Client: The target is a BLUF domain-containing protein from Aureimonas: MLIRLTYASLLAHDCGPTCINDIVALSAPANQSRGITGVLAVDGERVLQILEGPKEAVVQLYEHIRKDDRHHGVVELDRAIIKAPHFEAWGMVKRSMADAVMLSETL

The starting nanobody is: QLQLVESGGGLVQAGGSLRLSCTASGSTFNMGWFRQGPGKEREFVAYIFKANGLTYYADSVKGRFTISRDNAKNTLYLQMNSLKSEDTAVYYCAARVQVYSDESVWGKGTRVTVSS

Modelled complex:
């Protein structure tokens, strides 16, 4: 069963670009091998991320992300059962906040 | 059979204001406004997440447009201030039907024309 999960968070003050990538596993081969794709949008300290893939894999990744203390105020905004992924198959891609919202809602 | 009906569009001079409304026939989840200008593809305008009321805006409208919703009335609003000719478009309301469903419903749109 495939799902789409959307969350927002706020980066910790000392979290730089490398820190952001580590939190959200942007380049992790394990996410690709588990069939996880998605969109990451960062604007200052604000994070919006959309994750798509098999429910169990996405939920496990989200629980890992949520427990990371390099960001806070993690809020699940949306969770939907989907028939097919909406994003390109090469893993996590960065987009503007507006593009991320548009991509999740122009289905 | 969720239905969305937009209203409040019209002709307005540049620098003016309009308020759009979108009334849903029942409860909705996340909702937003989109627009399609003459000869252009549909583009994102503003979005509001039901869970916490978090809002997002296209860069072209930040600071000028405000999205809000009244869940008791099943109504979504778009306050448009400092209107520009490039805001001329048909404005569409869209809503996710419910949590866990990937189903979206779209209204038929309301036309906004901004004259210089």
């Amino acid at each position: 069963m495939l799902i789409r999960l959307t969350y927002a968070s706020l980066l910790a003050h000392d979290c730089g670009p490398t820190c952001i990538n580590d939190i959200v596993a942007l380049s992790a081969p394990a996410n690709q091998s588990r069939g996880i794709t998605g969109v990451l949008a960062v604007d200052g300290e604000r994070v919006l991320q959309i994750l798509e893939g098999p429910k169990e894999a996405v939920v496990q990744l989200y629980e890992h992300i949520r427990k990371d203390d390099r960001h806070h105020g993690v809020v699940e905004l949306d969770r939907a059962i989907i028939k097919a992924p909406h994003f390109e198959a090469w893993g996590m891609v960065k987009r503007s906040m507006a593009d991320a919202v548009m991509l999740s809602e122009t289905l | 059979q969720l239905q969305l009906v937009e209203s409040g569009g019209g002709l307005v001079q540049a620098g003016g204001s309009l308020r759009l409304s979108c009334t849903a026939s029942g409860s909705t989840f996340n909702m937003g406004w989109f627009r399609q200008g003459p000869g252009k593809e549909r583009e994102f305008v503003a979005y509001i997440f039901k869970a916490n009321g978090l809002t997002y805006y296209a860069d072209s409208v930040k600071g000028r447009f405000t999205i809000s919703r009244d869940n008791a009335k099943n109504t979504l609003y778009l306050q448009m201030n400092s209107l520009k000719s490039e805001d001329t478009a048909v404005y569409y309301c869209a809503a996710r039907v419910q949590v866990y469903s990937d189903e979206s419903v779209w209204g038929k749109g309301t036309r906004v024309t901004v004259s210089s």

Consultant: None of these binders has been made or tested; their structures and binding effects are all predictions.

Client: Numbering sequentially along each chain, the first candidate has binder substitutions Ala51Glu and Asp102Leu. Ala51 grazes target Leu77, while Asp102 forms a salt bridge with target Arg4 and rests against Ile82. What happens?

Consultant: The pair is predicted to impair binding severely, and no reliable pose emerges. Leucine cannot pair with arginine's charge, a plausible cause, though Glu51 may contribute. The starting design remains the current lead.

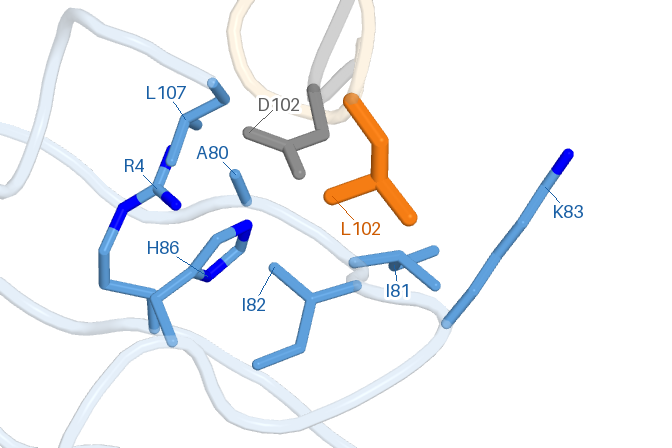
Asp102Leu overlaid on the earlier pose near target Arg4 and Ile82, with the old side chain gray, the new one orange and target residues blue. Here and below, any dashes link polar atoms that lie close in one sampled model; the text goes by what most predictions agree on, which may be fewer bonds.

Client: What about Tyr100Met with Asp102Lys? Tyr100 lies against target Arg79 and makes backbone-to-backbone hydrogen bonds with Arg79 and Ile81; Asp102 pairs with target Arg4.

Consultant: This scores far below the current lead and cannot be placed with confidence. Lysine would face target Arg4 with a like charge, probably turning attraction into repulsion.

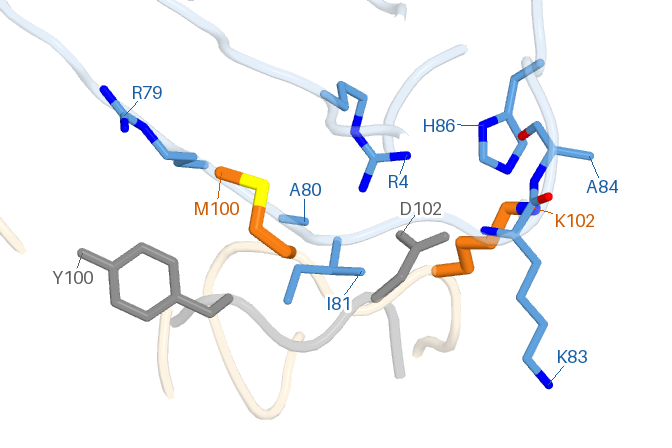
Asp102Lys and Tyr100Met overlaid on the earlier pose near target Arg4 and Arg79.

Client: And Phe49Leu with Tyr100Leu? The original rings touch target Thr6 and Leu77, and target Arg79, respectively.

Consultant: Affinity is expected to fall sharply. The pose is uncertain, but leucine may be too small to replace either ring's packing.

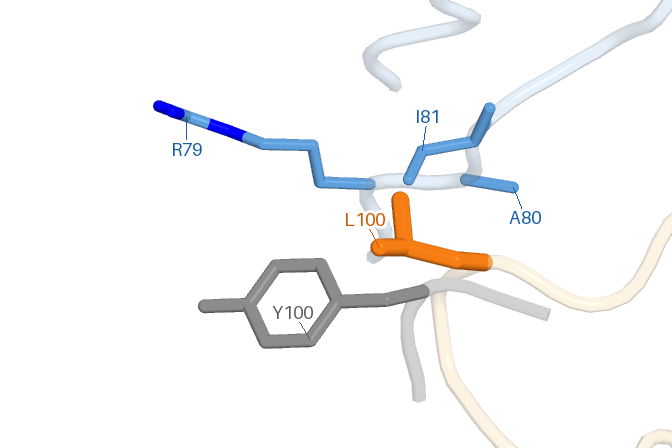
Tyr100Leu overlaid on the earlier pose beside target Arg79, Ala80 and Ile81.

Client: How about Phe29Tyr and Tyr100Val, where Phe29 leans on target Asp78 and Tyr100 on target Arg79?

Consultant: They score far below the current lead, with no dependable pose. Contacts cannot tell us whether the added hydroxyl or the lost ring matters more.

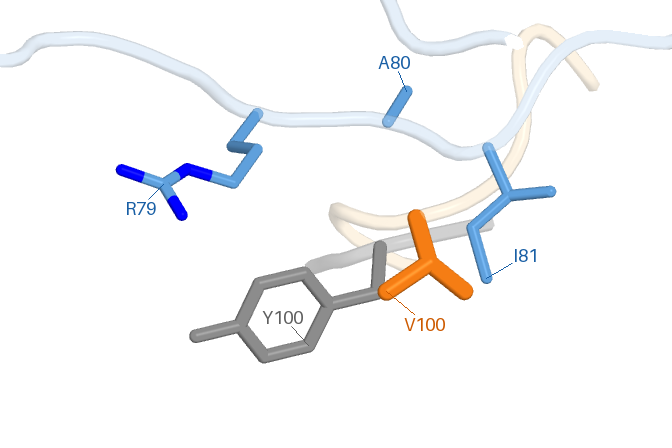
Tyr100Val overlaid on the earlier pose beside target Arg79 and Ile81.

Client: Next come Tyr100Ala and Ser101Val. Tyr100 runs along target Arg79 and Ile81, and Ser101 just brushes target Ala80.

Consultant: Together they are predicted to improve binding, and both enter the current lead. Ala100 loses the ring's packing but keeps both backbone bonds, Val101 still only brushes target Ala80, and binder Phe49 gains contact with target Leu48. Valine favors an extended backbone, which might steady the pairing with the target strand, but neither substitution is assessed alone.

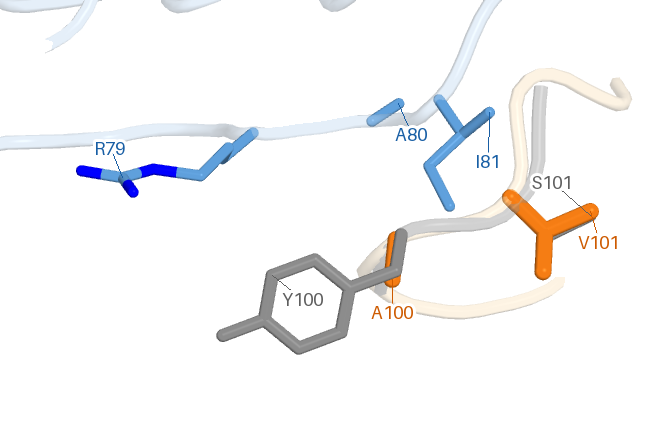
Tyr100Ala and Ser101Val beside target Arg79, Ala80 and Ile81.

Client: What do Thr55Glu and Ala100Gln do? Both original residues hydrogen-bond through their backbones, Thr55 to target Arg46 and Ala100 to target Arg79 and Ile81.

Consultant: They are expected to reduce affinity greatly. Those bonds survive, and although binder Phe49 loses target Leu48, that hardly explains so large a drop.

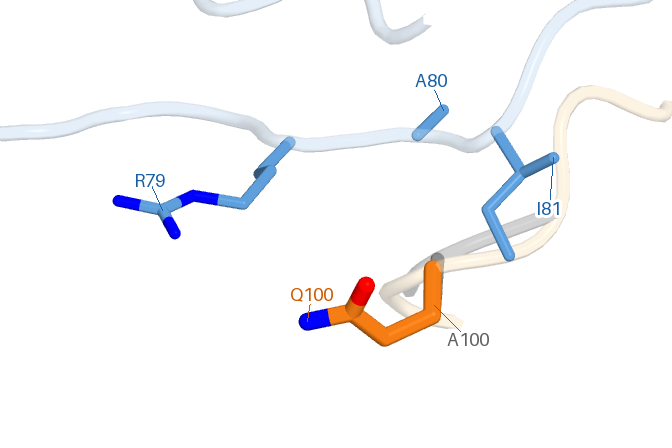
Ala100Gln beside target Arg79, Ala80 and Ile81.

Client: Consider Phe29Asn with Phe49Tyr. Phe29 contacts target Asp78, and Phe49 sits against target Thr6, Leu48 and Leu77.

Consultant: That candidate scores below the current lead. Asn29 finds no lasting contact, and binder Asn30 loses its hydrogen bond to target Asp78. Tyr49 keeps target Leu77 but trades Thr6 and Leu48 for packing and a hydrogen bond with Glu105. Binder Tyr56 gains contact with target Val101, yet the losses apparently outweigh the gains.

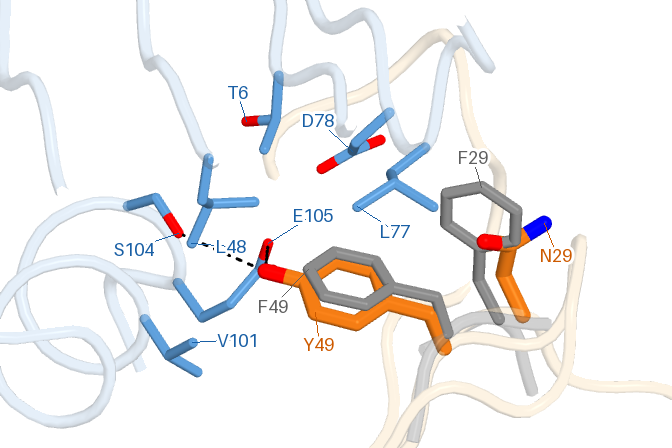
Phe49Tyr and Phe29Asn near target Thr6, Leu48, Leu77, Asp78 and Glu105.

Client: And Phe29Tyr with Arg96Lys? Phe29 touches target Asp78, and Arg96 forms a salt bridge with it while sitting near positively charged target Arg4.

Consultant: These are predicted to impair binding badly, leaving no trustworthy pose. Lysine keeps the charge, so arginine's reach and hydrogen-bonding geometry may matter, although Tyr29 could share the blame.

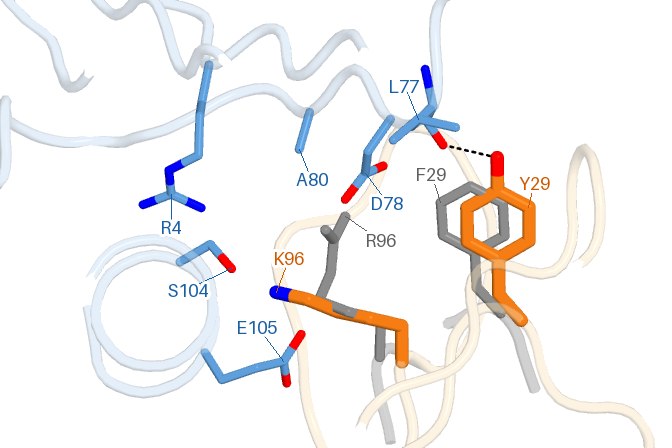
Arg96Lys and Phe29Tyr near target Arg4, Asp78 and Glu105.

Client: What of Ala51Val and Asn52Leu? Ala51 scarcely reaches target Glu76 and Leu77, and Asn52 skims target Val75 and Leu77.

Consultant: The pair is expected to enhance affinity and joins the current lead. Val51 now packs against target Leu77, and Leu52 against target Val75. The hydrophobic replacements probably cover this nonpolar patch more fully, shielding it from water.

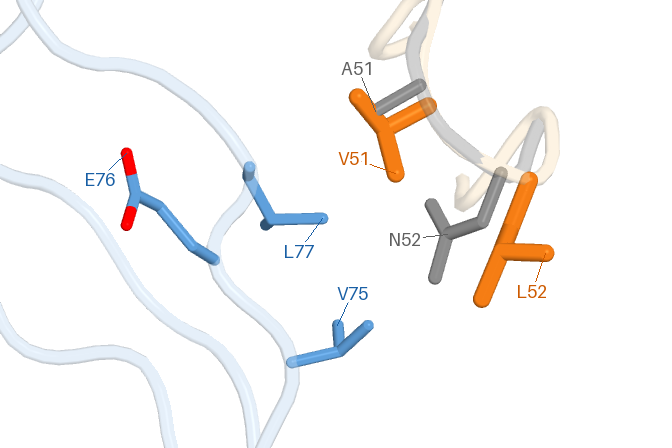
Ala51Val and Asn52Leu beside target Val75, Glu76 and Leu77.

Client: How do Leu52Gly and Arg96Ser fare? Leu52 covers target Val75, and Arg96 pairs with target Asp78 near Arg4.

Consultant: They score far below the current lead, without a convincing pose. Giving up both the packing and the salt bridge likely costs more than any relief from repulsion by target Arg4.

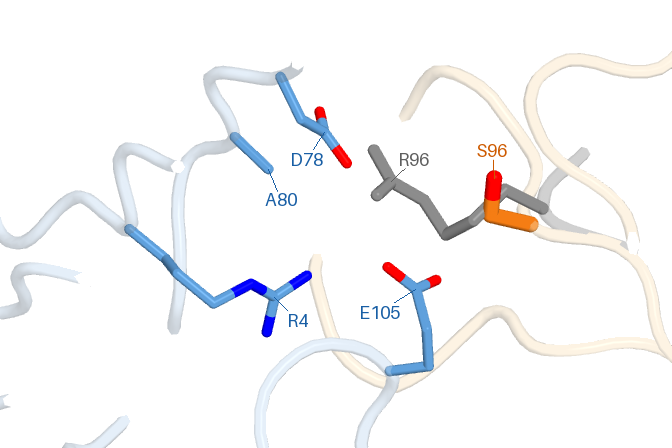
Arg96Ser overlaid on the earlier pose near target Arg4, Asp78 and Glu105.

Client: Take Phe29Tyr with Val51Arg. Phe29 rests on target Asp78, and Val51 on target Leu77.

Consultant: This combination is predicted to impair binding. Tyr29 hydrogen-bonds to the backbone of target Leu77, and Arg51 to that of target Glu76 while still touching Leu77. However, binder Asn30 loses target Asp78 and binder Phe49 loses target Leu48, suggesting that the new bonds come at the expense of the surrounding fit.

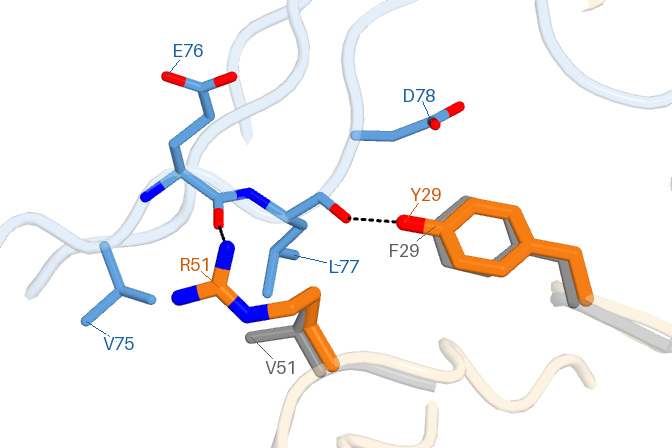
Val51Arg and Phe29Tyr beside target Glu76, Leu77 and Asp78.

Client: What about Thr55Gln and Ala100Val? In the current lead, Thr55 bonds through its backbone to target Arg46, and Ala100 to target Ile81.

Consultant: They are expected to reduce affinity. Both bonds persist, and binder Asp102 even adds a backbone bond with target Ile81, so the contacts leave this result unexplained.

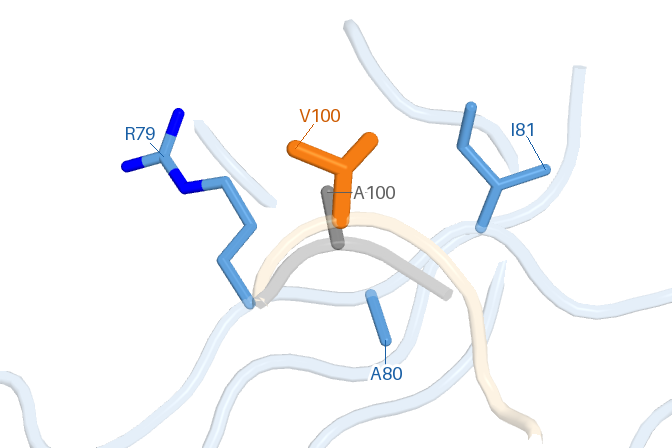
Ala100Val beside target Arg79, Ala80 and Ile81.

Client: And Asn30Lys with Ala100Glu? Asn30 hydrogen-bonds to target Asp78, and Ala100 to the backbone of target Ile81.

Consultant: The candidate scores far below the current lead, and its placement is unresolved. Lysine might seem suited to an aspartate, but perhaps this spot needs a shorter side chain. Glu100 could equally be responsible.

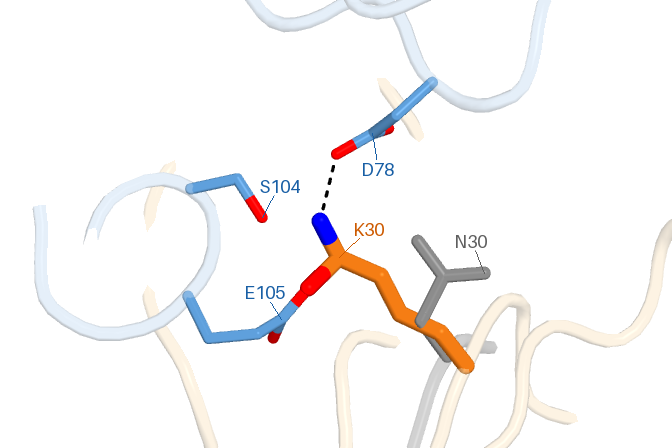
Asn30Lys near target Asp78, Ser104 and Glu105.

Client: Next are Tyr47His and Ala100Tyr. Tyr47 contacts target Val101 and Glu105, hydrogen-bonding to the latter, while Ala100 has its backbone bond to target Ile81.

Consultant: These are predicted to improve binding, and the current lead takes both. His47 preserves the contacts of Tyr47. The restored Tyr100 packs against target Arg79 and bonds to the backbones of both Arg79 and Ile81, while binder Asn30 gains a hydrogen bond to target Glu105. Those additions plausibly explain the gain, though the credit cannot be divided.

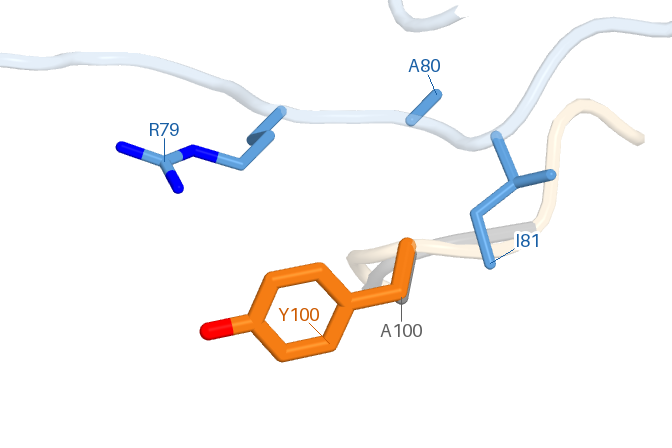
Ala100Tyr beside target Arg79, Ala80 and Ile81.

Client: What follows from Val51Tyr and Tyr100Gly? Val51 touches target Leu77, and Tyr100 lies along target Arg79 and Ile81.

Consultant: A large reduction in affinity is expected. Tyr51 still meets target Leu77, and Gly100 keeps both backbone bonds but loses the packing against target Arg79. Glycine may loosen the loop, or tyrosine may be too bulky at position 51.

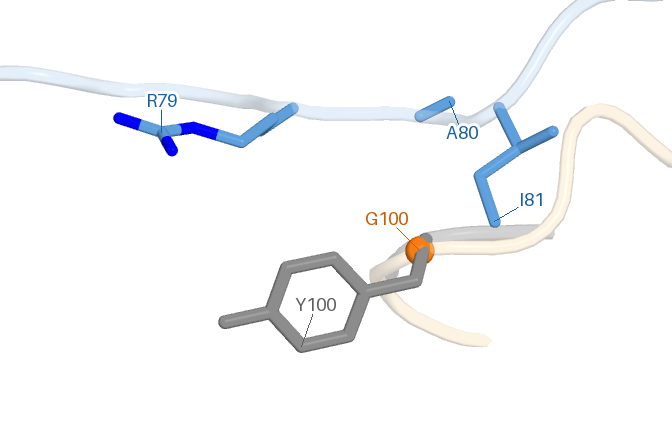
Tyr100Gly beside target Arg79, Ala80 and Ile81.

Client: How about Phe49Met with Val99Asp? Phe49 nestles against target Thr6, Leu48 and Leu77, while Val99 lightly touches target Asp78 and Arg79.

Consultant: They are predicted to impair binding severely, with no reliable pose. Flexible methionine may replace the ring poorly, and Asp99 could be repelled by target Asp78.

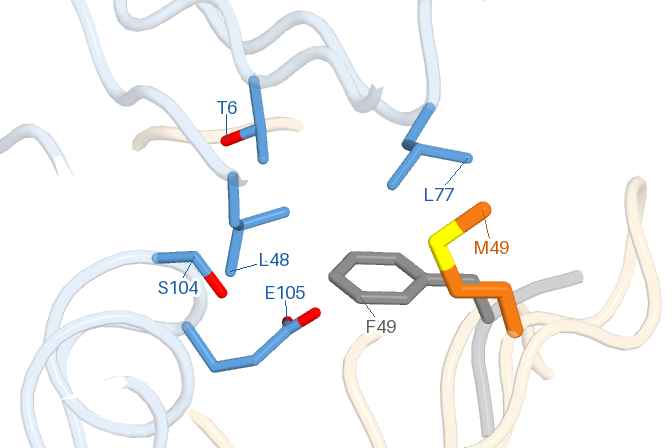
Phe49Met overlaid on the earlier pose near target Thr6, Leu48 and Leu77.

Client: And Phe49Val with Leu54Val? Phe49 has those same three contacts, and Leu54 also presses on target Leu77.

Consultant: This scores far below the current lead. No pose is dependable, but shortening both side chains probably leaves the hydrophobic patch poorly covered.

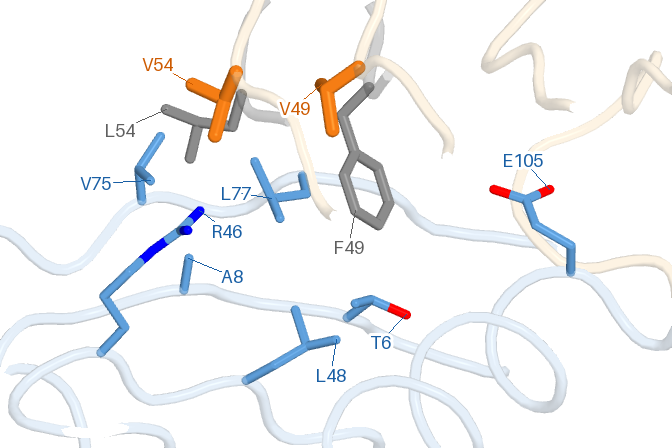
Phe49Val and Leu54Val overlaid on the earlier pose near target Thr6, Leu48 and Leu77.

Client: Which candidate ranks highest overall?

Consultant: The one carrying Tyr47His, Ala51Val, Asn52Leu and Ser101Val, with tyrosine back at position 100. It scores far above the starting design, and its interface is predicted with confidence: QLQLVESGGGLVQAGGSLRLSCTASGSTFNMGWFRQGPGKEREFVAHIFKVLGLTYYADSVKGRFTISRDNAKNTLYLQMNSLKSEDTAVYYCAARVQVYVDESVWGKGTRVTVSS

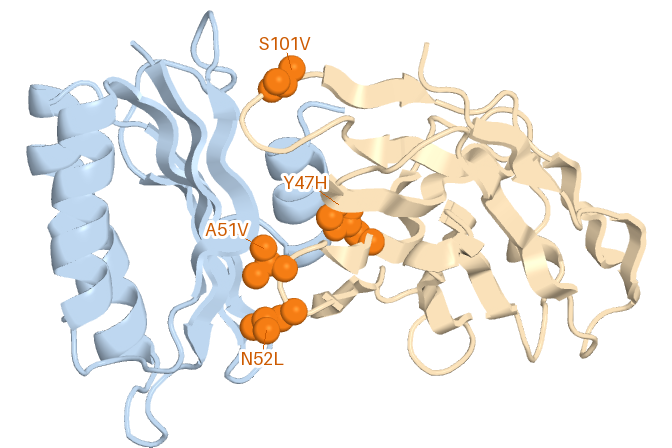
The whole final complex, with the target pale blue, the binder pale orange and side chains that differ from the start as orange spheres.

Client: So what does this target want from a binder?

Consultant: The predictions favor hydrophobic cover for its strands: binder Phe49 over target Thr6, Leu48 and Leu77, with binder Val51, Leu52 and Leu54 around target Val75 and Leu77. The rings of binder Phe44, His47 and Tyr56 meet the helical surface around target Val101.

They also favor matched polar partners. Binder Asn30 and Arg96 engage target Asp78 and Glu105, with binder Phe29 against that aspartate. Binder Asp102 pairs with target Arg4, and binder Lys62 with target Asp43. Binder position 100 bonds backbone to backbone with the target strand; alanine can serve there, while tyrosine adds packing.

Because the substitutions come in pairs, individual warnings are inferences. Still, the predictions argue against replacing binder Phe29, Phe49 or Arg96, removing the negative charge at 102, shrinking Leu52 or Leu54, or adding hydrogen bonds at the cost of existing packing.